Student: What is the target, and where does the binder sit on it?

Tutor: It is a DNA-binding protein, or possibly one domain of it. The site is a largely nonpolar patch of helix surface, bordered by a strand and loops, and the binder is a nanobody. All the structures and outcomes here come from computation, with none measured at the bench.

Student: The target sequence is: MRPKITISIPEPYLPLDEYCRRTGTKMGTARRLIEYGKLPIKPKGDQKKGLVEVNMVALTIRALSGYEVSLEA

The starting nanobody is: QLQLVESGGGLVQPGGSLRLSCEASGFTGLPLFMGWYRQAPGKQRELVAFILVFGLTGYADSVKGRFTISRDNAKNTVYLQMNSLRPEDTAIYYCAARSLSTGGDDLYWGKGTPVTVSS

Numbering runs sequentially along each chain, without an antibody scheme. What happens on changing the binder's leucine 52 to glutamate, in CDR2?

Tutor: That mutant is less likely to bind, by the model. Leu52 rests against the target's Thr60 and Ala63, whereas with glutamate the binder has no reliably predicted placement. Burying a charge against these small helix residues is probably costly.

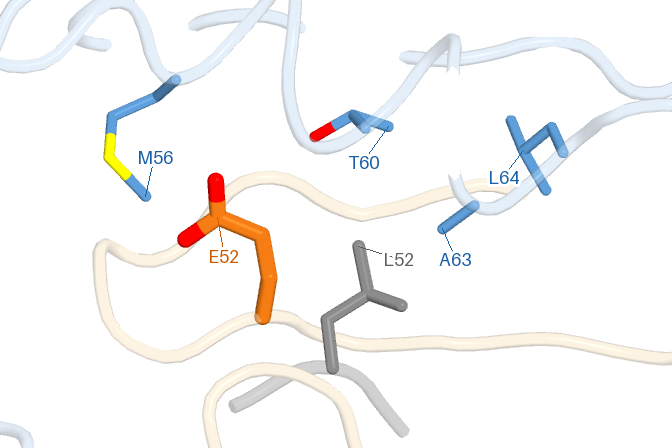
Leucine 52 to glutamate, with the old side chain gray, the new one orange, and the target's Met56, Thr60, Ala63 and Leu64 blue. Each close-up shows one of several predicted models, with close polar atoms joined by dashes; the text goes by what most predictions agree on, which may be fewer bonds.

Student: What about phenylalanine 50 to glutamine, also in CDR2?

Tutor: The change is predicted to be deleterious. The ring lies against the target's Ile5 and Leu64, bridging a strand and a helix. The mutant's position is uncertain, but a polar amide seems a poor partner for two hydrocarbon side chains.

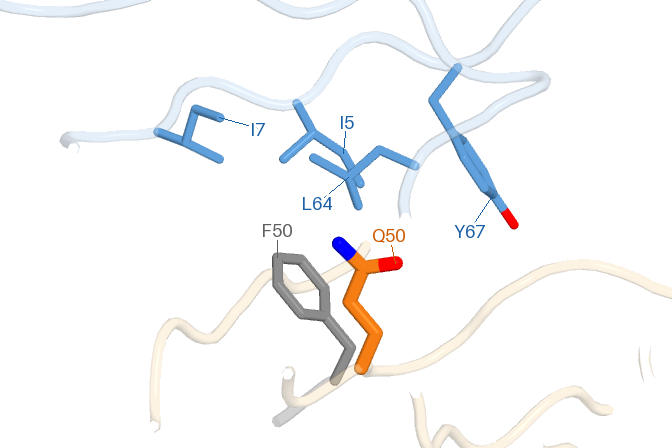
Phenylalanine 50 to glutamine, with the target's Ile5, Ile7, Leu64 and Tyr67.

Student: And phenylalanine 50 to methionine?

Tutor: It underperforms the starting design in silico, and no dependable arrangement emerges. Methionine is nonpolar, so greasiness alone appears insufficient for the target's Ile5 and Leu64. They may need the broad, rigid face of a ring.

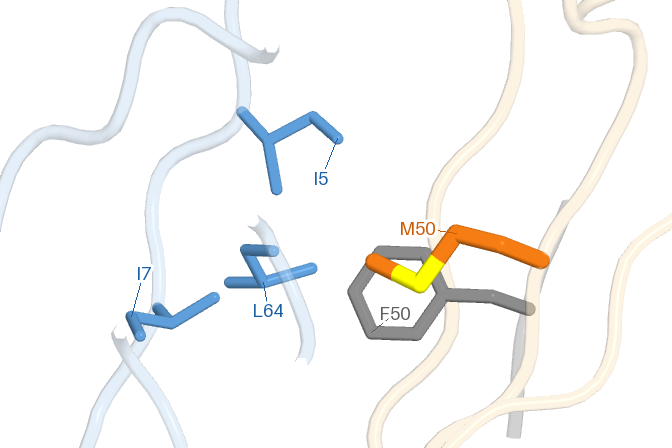
Phenylalanine 50 to methionine, beside the target's Ile5, Ile7 and Leu64.

Student: How does glycine 29 to phenylalanine fare, in CDR1?

Tutor: It is predicted to be beneficial, and becomes the best design so far. Glycine has no lasting contact, while the ring reaches the target's Thr29 and Leu33, plausibly covering exposed nonpolar surface. Elsewhere, the binder's Phe54 gains contact with the target's Thr60, and framework Asn73 meets the target's Thr23 and hydrogen-bonds to its backbone.

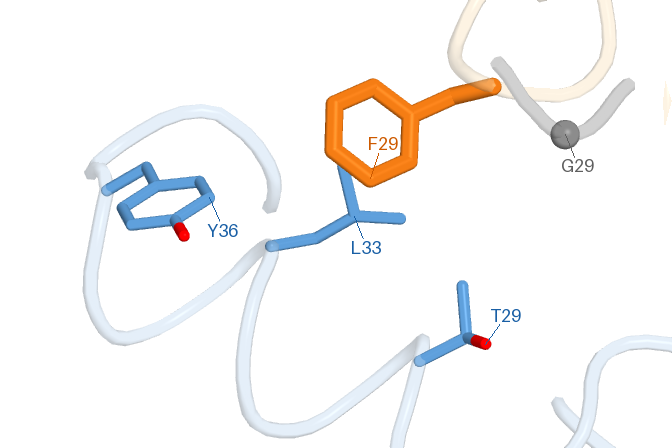
Glycine 29 to phenylalanine near the target's Thr29, Leu33 and Tyr36, with the old binder overlaid on the new pose.

Student: With Phe29 in place, what does phenylalanine 50 to isoleucine do?

Tutor: It is predicted to be harmful. The complex becomes too uncertain to say what replaces the ring's contacts with the target's Ile5 and Leu64. A shorter, branched side chain may be unable to span them.

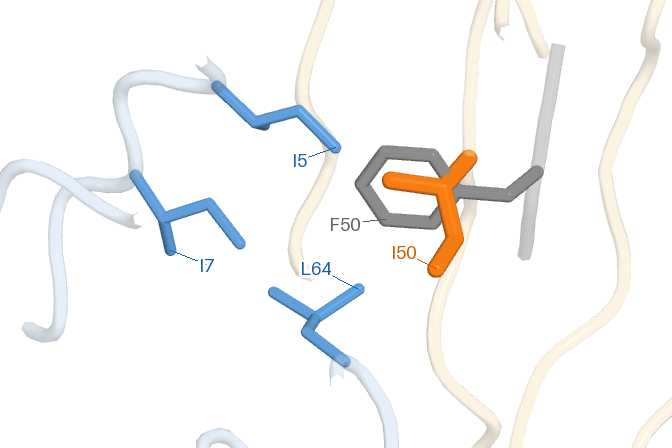
Phenylalanine 50 to isoleucine, with the target's Ile5, Ile7 and Leu64.

Student: In CDR3, what about glycine 104 to leucine?

Tutor: That is predicted to be neutral, so glycine stays. Its backbone hydrogen-bonds to the target's Ser65, whereas leucine finds no steady partner, and the binder's Asn73 stops nestling against the target's Thr23. The contacts don't explain why these losses cost so little.

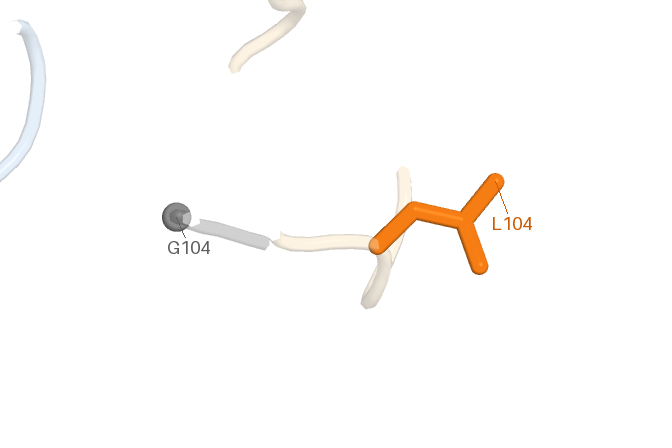
Glycine 104 to leucine, with the old binder overlaid on the new pose and no target residue near enough to draw.

Student: What comes of changing phenylalanine 29 to glutamine?

Tutor: It is predicted to be harmless but no improvement, and Phe29 is kept. Where the ring leans on the target's Thr29 and Leu33, glutamine only grazes them and Thr25. The binder's Asn73 also loses its hold on the target's Thr23, and its Asp105 loses a hydrogen bond to the target's Ser65. Apparently position 29 doesn't require a ring.

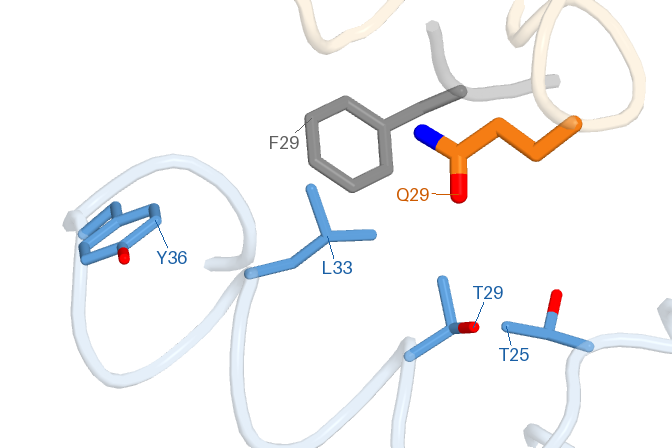
Phenylalanine 29 to glutamine, near the target's Thr25, Thr29, Leu33 and Tyr36.

Student: And valine 53 to aspartate, in CDR2?

Tutor: By the model, this mutant is more likely to bind, and the change is carried forward. Valine touches only the target's Thr23. Aspartate keeps that contact, lies against the target's Tyr19 and hydrogen-bonds to it. A carboxylate is a good acceptor for a tyrosine hydroxyl, which may outweigh the packing lost between the binder's Phe54 and Asn73 and the target's Thr60 and Thr23, respectively.

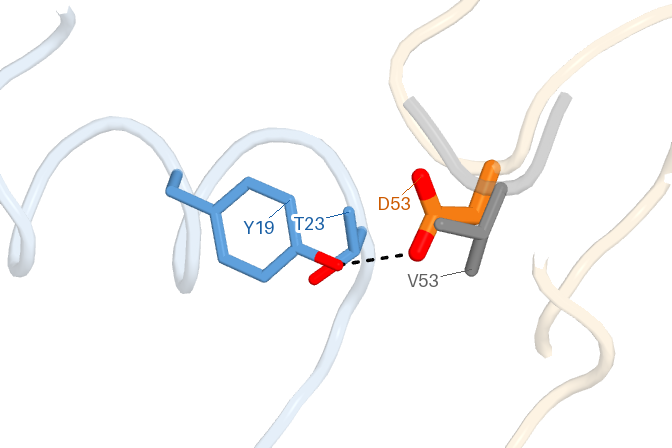
Valine 53 to aspartate, beside the target's Tyr19 and Thr23.

Student: Further along CDR2, what about glycine 58 to asparagine?

Tutor: It outperforms the best design so far by a wide margin in silico, and takes its place. Glycine has no stable contact, and asparagine just brushes the target's strand at Ile5, Thr6 and Ile7, while the binder's Leu100 leaves the target's Leu33. Such light contact doesn't explain so large a gain, although an amide is well suited to pairing with a strand's backbone.

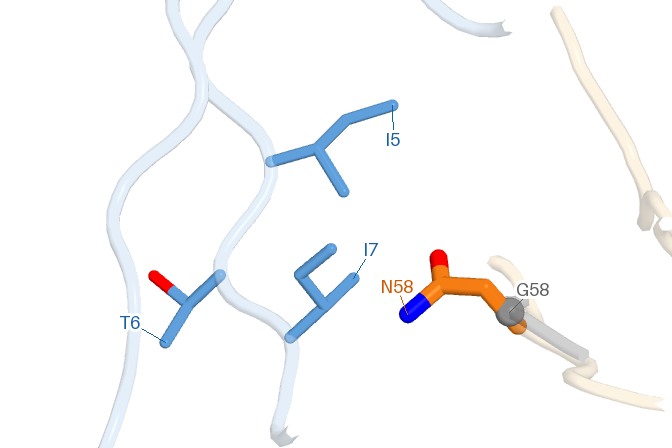
Glycine 58 to asparagine, alongside the target's Ile5, Thr6 and Ile7.

Student: So we carry Phe29, Asp53 and Asn58. What does glycine 103 to serine do, in CDR3?

Tutor: The change is predicted to be neutral and isn't kept. Neither residue engages the target consistently, so the added hydroxyl presumably has nothing to offer there.

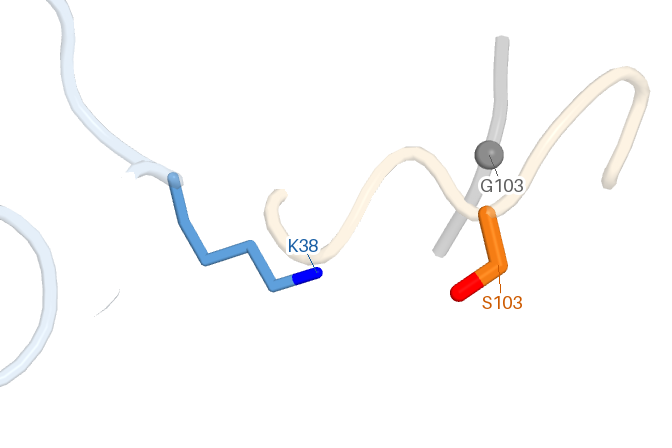
Glycine 103 to serine, with the target's Lys38.

Student: How about aspartate 53 to tyrosine?

Tutor: That is predicted to be strongly deleterious. The hydrogen bond to the target's Tyr19 and the contacts with Tyr19 and Thr23 give way to contact with its Met56. The whole binder shifts, perhaps to accommodate the ring: its Leu52 slides from the target's Thr60 and Ala63 to Leu64, and its Tyr37 loses a hydrogen bond to the target's Tyr67. New contacts by the binder's Phe50 and Leu56 evidently don't compensate.

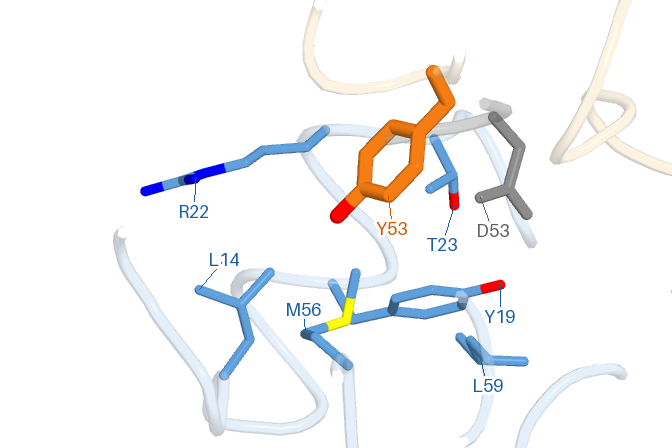
Aspartate 53 to tyrosine, among target residues including Tyr19, Thr23 and Met56.

Student: Next door, what about phenylalanine 54 to leucine?

Tutor: The mutant is far less likely to bind, by the model. Phenylalanine sits on the target's Met56 and Leu59. Leucine keeps Met56 but trades Leu59 for the target's Tyr19, Arg22 and Thr23. Although the binder's Leu56 and Leu100 gain contacts, its Leu52 comes off the target's Thr60 and Ala63. The ring may help seat CDR2 on that helix, and touching more residues seems no substitute.

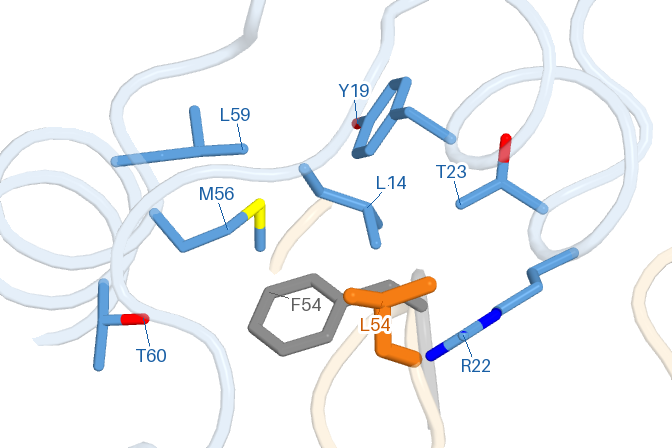
Phenylalanine 54 to leucine, with target residues including Tyr19, Arg22, Thr23, Met56 and Leu59.

Student: And phenylalanine 54 to threonine?

Tutor: In silico, it underperforms badly. Threonine meets the target's Tyr19 and Met56 but misses Leu59, and the binder's Leu52 loses the target's Ala63. The binder's Phe50 and Leu56 pick up the target's Ile7, yet a small, polar residue probably leaves too much of the ring's space empty.

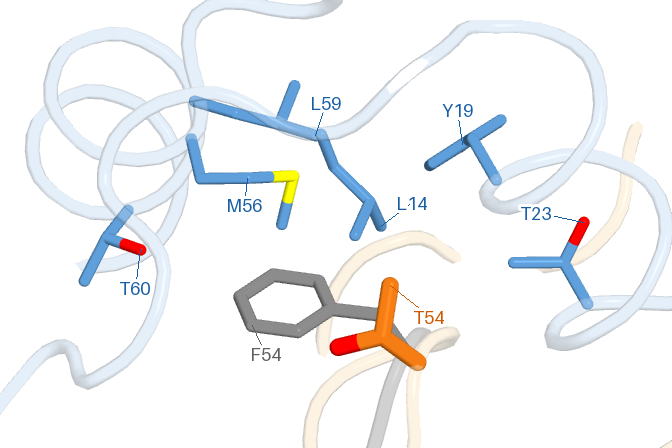
Phenylalanine 54 to threonine, with target residues including Tyr19, Met56 and Leu59.

Student: What happens with leucine 52 to tryptophan?

Tutor: It is predicted to be very harmful. Leucine fits against the target's Thr60 and Ala63, but the mutant cannot be placed with confidence. The likely reason is that the helix comes too close to leave room for an indole.

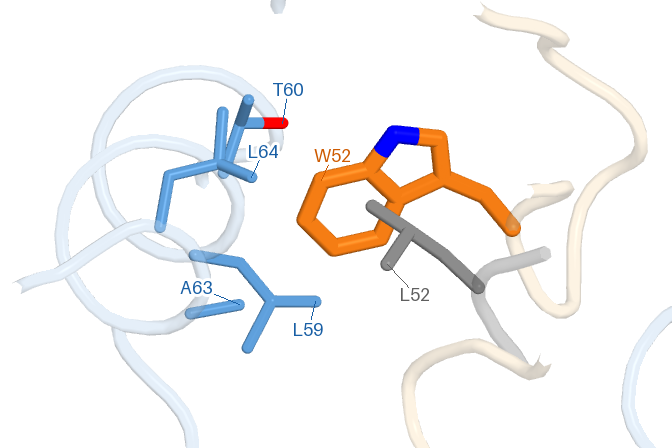
Leucine 52 to tryptophan, beside the target's Leu59, Thr60, Ala63 and Leu64.

Student: What about aspartate 53 to leucine?

Tutor: This mutant underperforms the best design so far in silico. Leucine still touches the target's Thr23 but loses Tyr19, to which its side chain cannot hydrogen-bond. Nearby, the binder's Phe54 and Leu56 gain contacts while its Leu30 and Phe33 lose some. Nonpolar bulk appears not to replace the polar link.

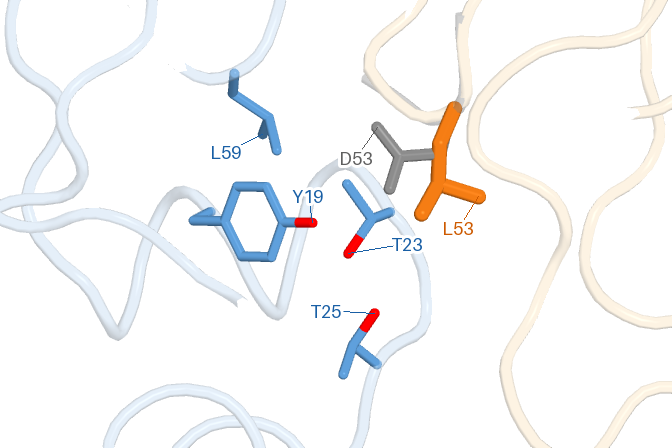
Aspartate 53 to leucine, near the target's Tyr19, Thr23, Thr25 and Leu59.

Student: And aspartate 53 to threonine?

Tutor: By the model, it is much less likely to bind. Threonine only skims the target's Tyr19, Arg22 and Thr23, and may be too short to make aspartate's hydrogen bond. The binder's Leu30 and Phe33 also part from the target's Thr23 and Ala63, respectively. Being polar is seemingly not enough.

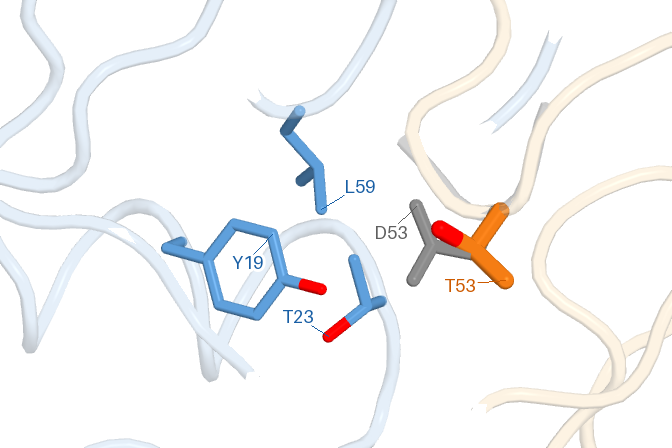
Aspartate 53 to threonine, with the target's Tyr19, Thr23 and Leu59.

Student: How does leucine 52 to aspartate fare?

Tutor: It is predicted to be severely deleterious, with no trustworthy placement on the target. Aspartate branches like leucine, but it would have to shed water to lie on the target's Thr60 and Ala63, with no opposite charge in return. Together with glutamate and tryptophan, it suggests that both chemistry and size matter here.

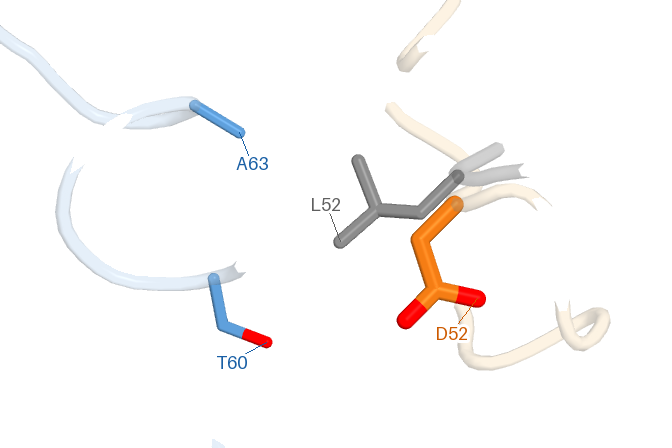
Leucine 52 to aspartate, beside the target's Thr60 and Ala63.

Student: In CDR3, what does aspartate 105 to glycine do?

Tutor: The change is predicted to be helpful, and it joins the best design so far. Aspartate's hydrogen bond to the target's Ser65 goes, and glycine makes no lasting contact. However, the backbones of the binder's Ser101 and Thr102 now hydrogen-bond to the target's Arg62, and its Leu100 regains the target's Leu33, though its Leu30 leaves the target's Thr23. Glycine's flexibility may let the loop settle more closely.

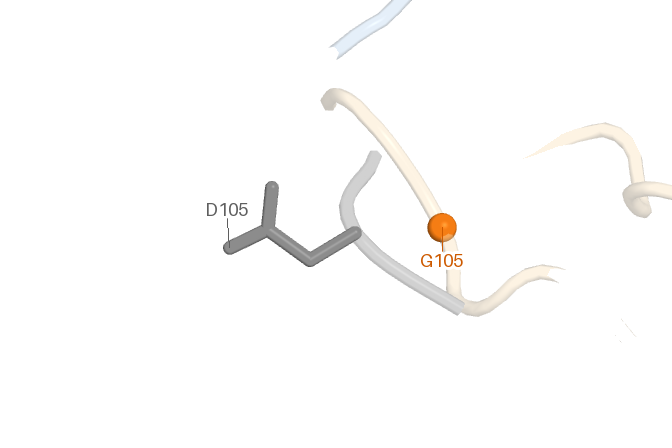
Aspartate 105 to glycine, with the old binder overlaid on the new pose and no target residue within drawing range.

Student: What about leucine 32 to tyrosine, in CDR1?

Tutor: It underperforms heavily in silico, so leucine stays. Tyrosine retains leucine's contacts with the target's Leu59 and Ala63 and adds Arg62, while the binder's Leu30 and Leu100 gain contacts too. But hydrogen bonds vanish between the binder's Tyr37 and the target's Tyr67, and between the binder's Arg98 and the backbone of the target's Ser65. The larger ring may wedge those partners apart.

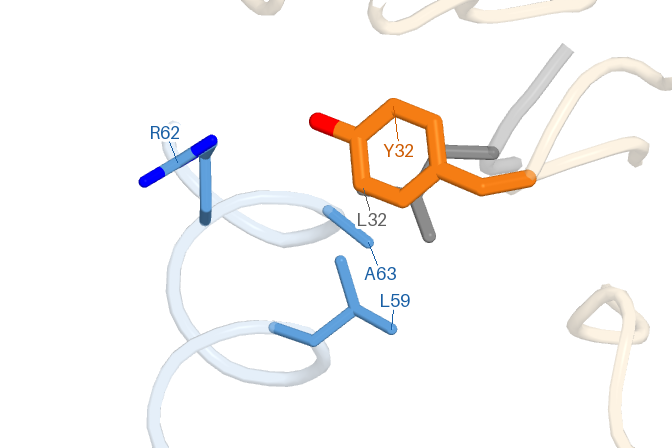
Leucine 32 to tyrosine, with the target's Leu59, Arg62 and Ala63.

Student: Which design comes out best overall?

Tutor: The one combining glycine 29 to phenylalanine, valine 53 to aspartate, glycine 58 to asparagine and aspartate 105 to glycine. By the model, it is far more likely to bind than the start, and its interface is confidently predicted.

Its sequence is: QLQLVESGGGLVQPGGSLRLSCEASGFTFLPLFMGWYRQAPGKQRELVAFILDFGLTNYADSVKGRFTISRDNAKNTVYLQMNSLRPEDTAIYYCAARSLSTGGGDLYWGKGTPVTVSS

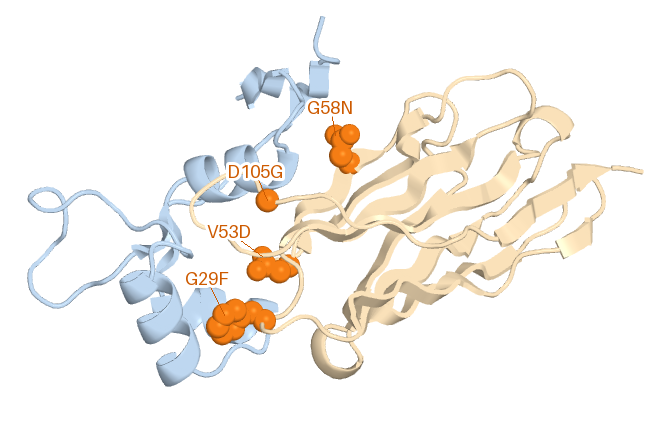
The whole final complex, with the target pale blue, the binder pale orange, and side chains that differ from the start as orange spheres.

Student: So what does this target want from a binder?

Tutor: The predictions favor a closely fitted nonpolar center. The binder's Leu32, Phe33, Leu52 and Phe54 cover the target's helix at Met56, Leu59, Thr60, Ala63 and Leu64, while its Phe50 bridges to the target's Ile5 and Ile7. Among the residues tried, leucine is preferred at binder positions 32 and 52, and phenylalanine at 50 and 54.

Around that center, they favor well-placed hydrogen bonds. The binder's Asp53 pairs with the target's Tyr19, and its Tyr37 with the target's Tyr67. In the final design, the binder also bonds to the target's backbone: Asn58 to Thr6, Asn73 to Thr23, and Arg98 to Ala63 and Ser65. Glycine is favored at binder position 105, apparently letting the CDR3 backbone reach the target's Arg62. Position 29 accepts phenylalanine or glutamine, and 103 and 104 tolerate the changes tried.

On the binder, the predictions argue against negative charge or a bulky ring at 52, tyrosine at 32, removing the rings at 50 and 54, and giving up the aspartate at 53. They favor preserving the central fit and its surrounding hydrogen bonds over adding contacts at their expense.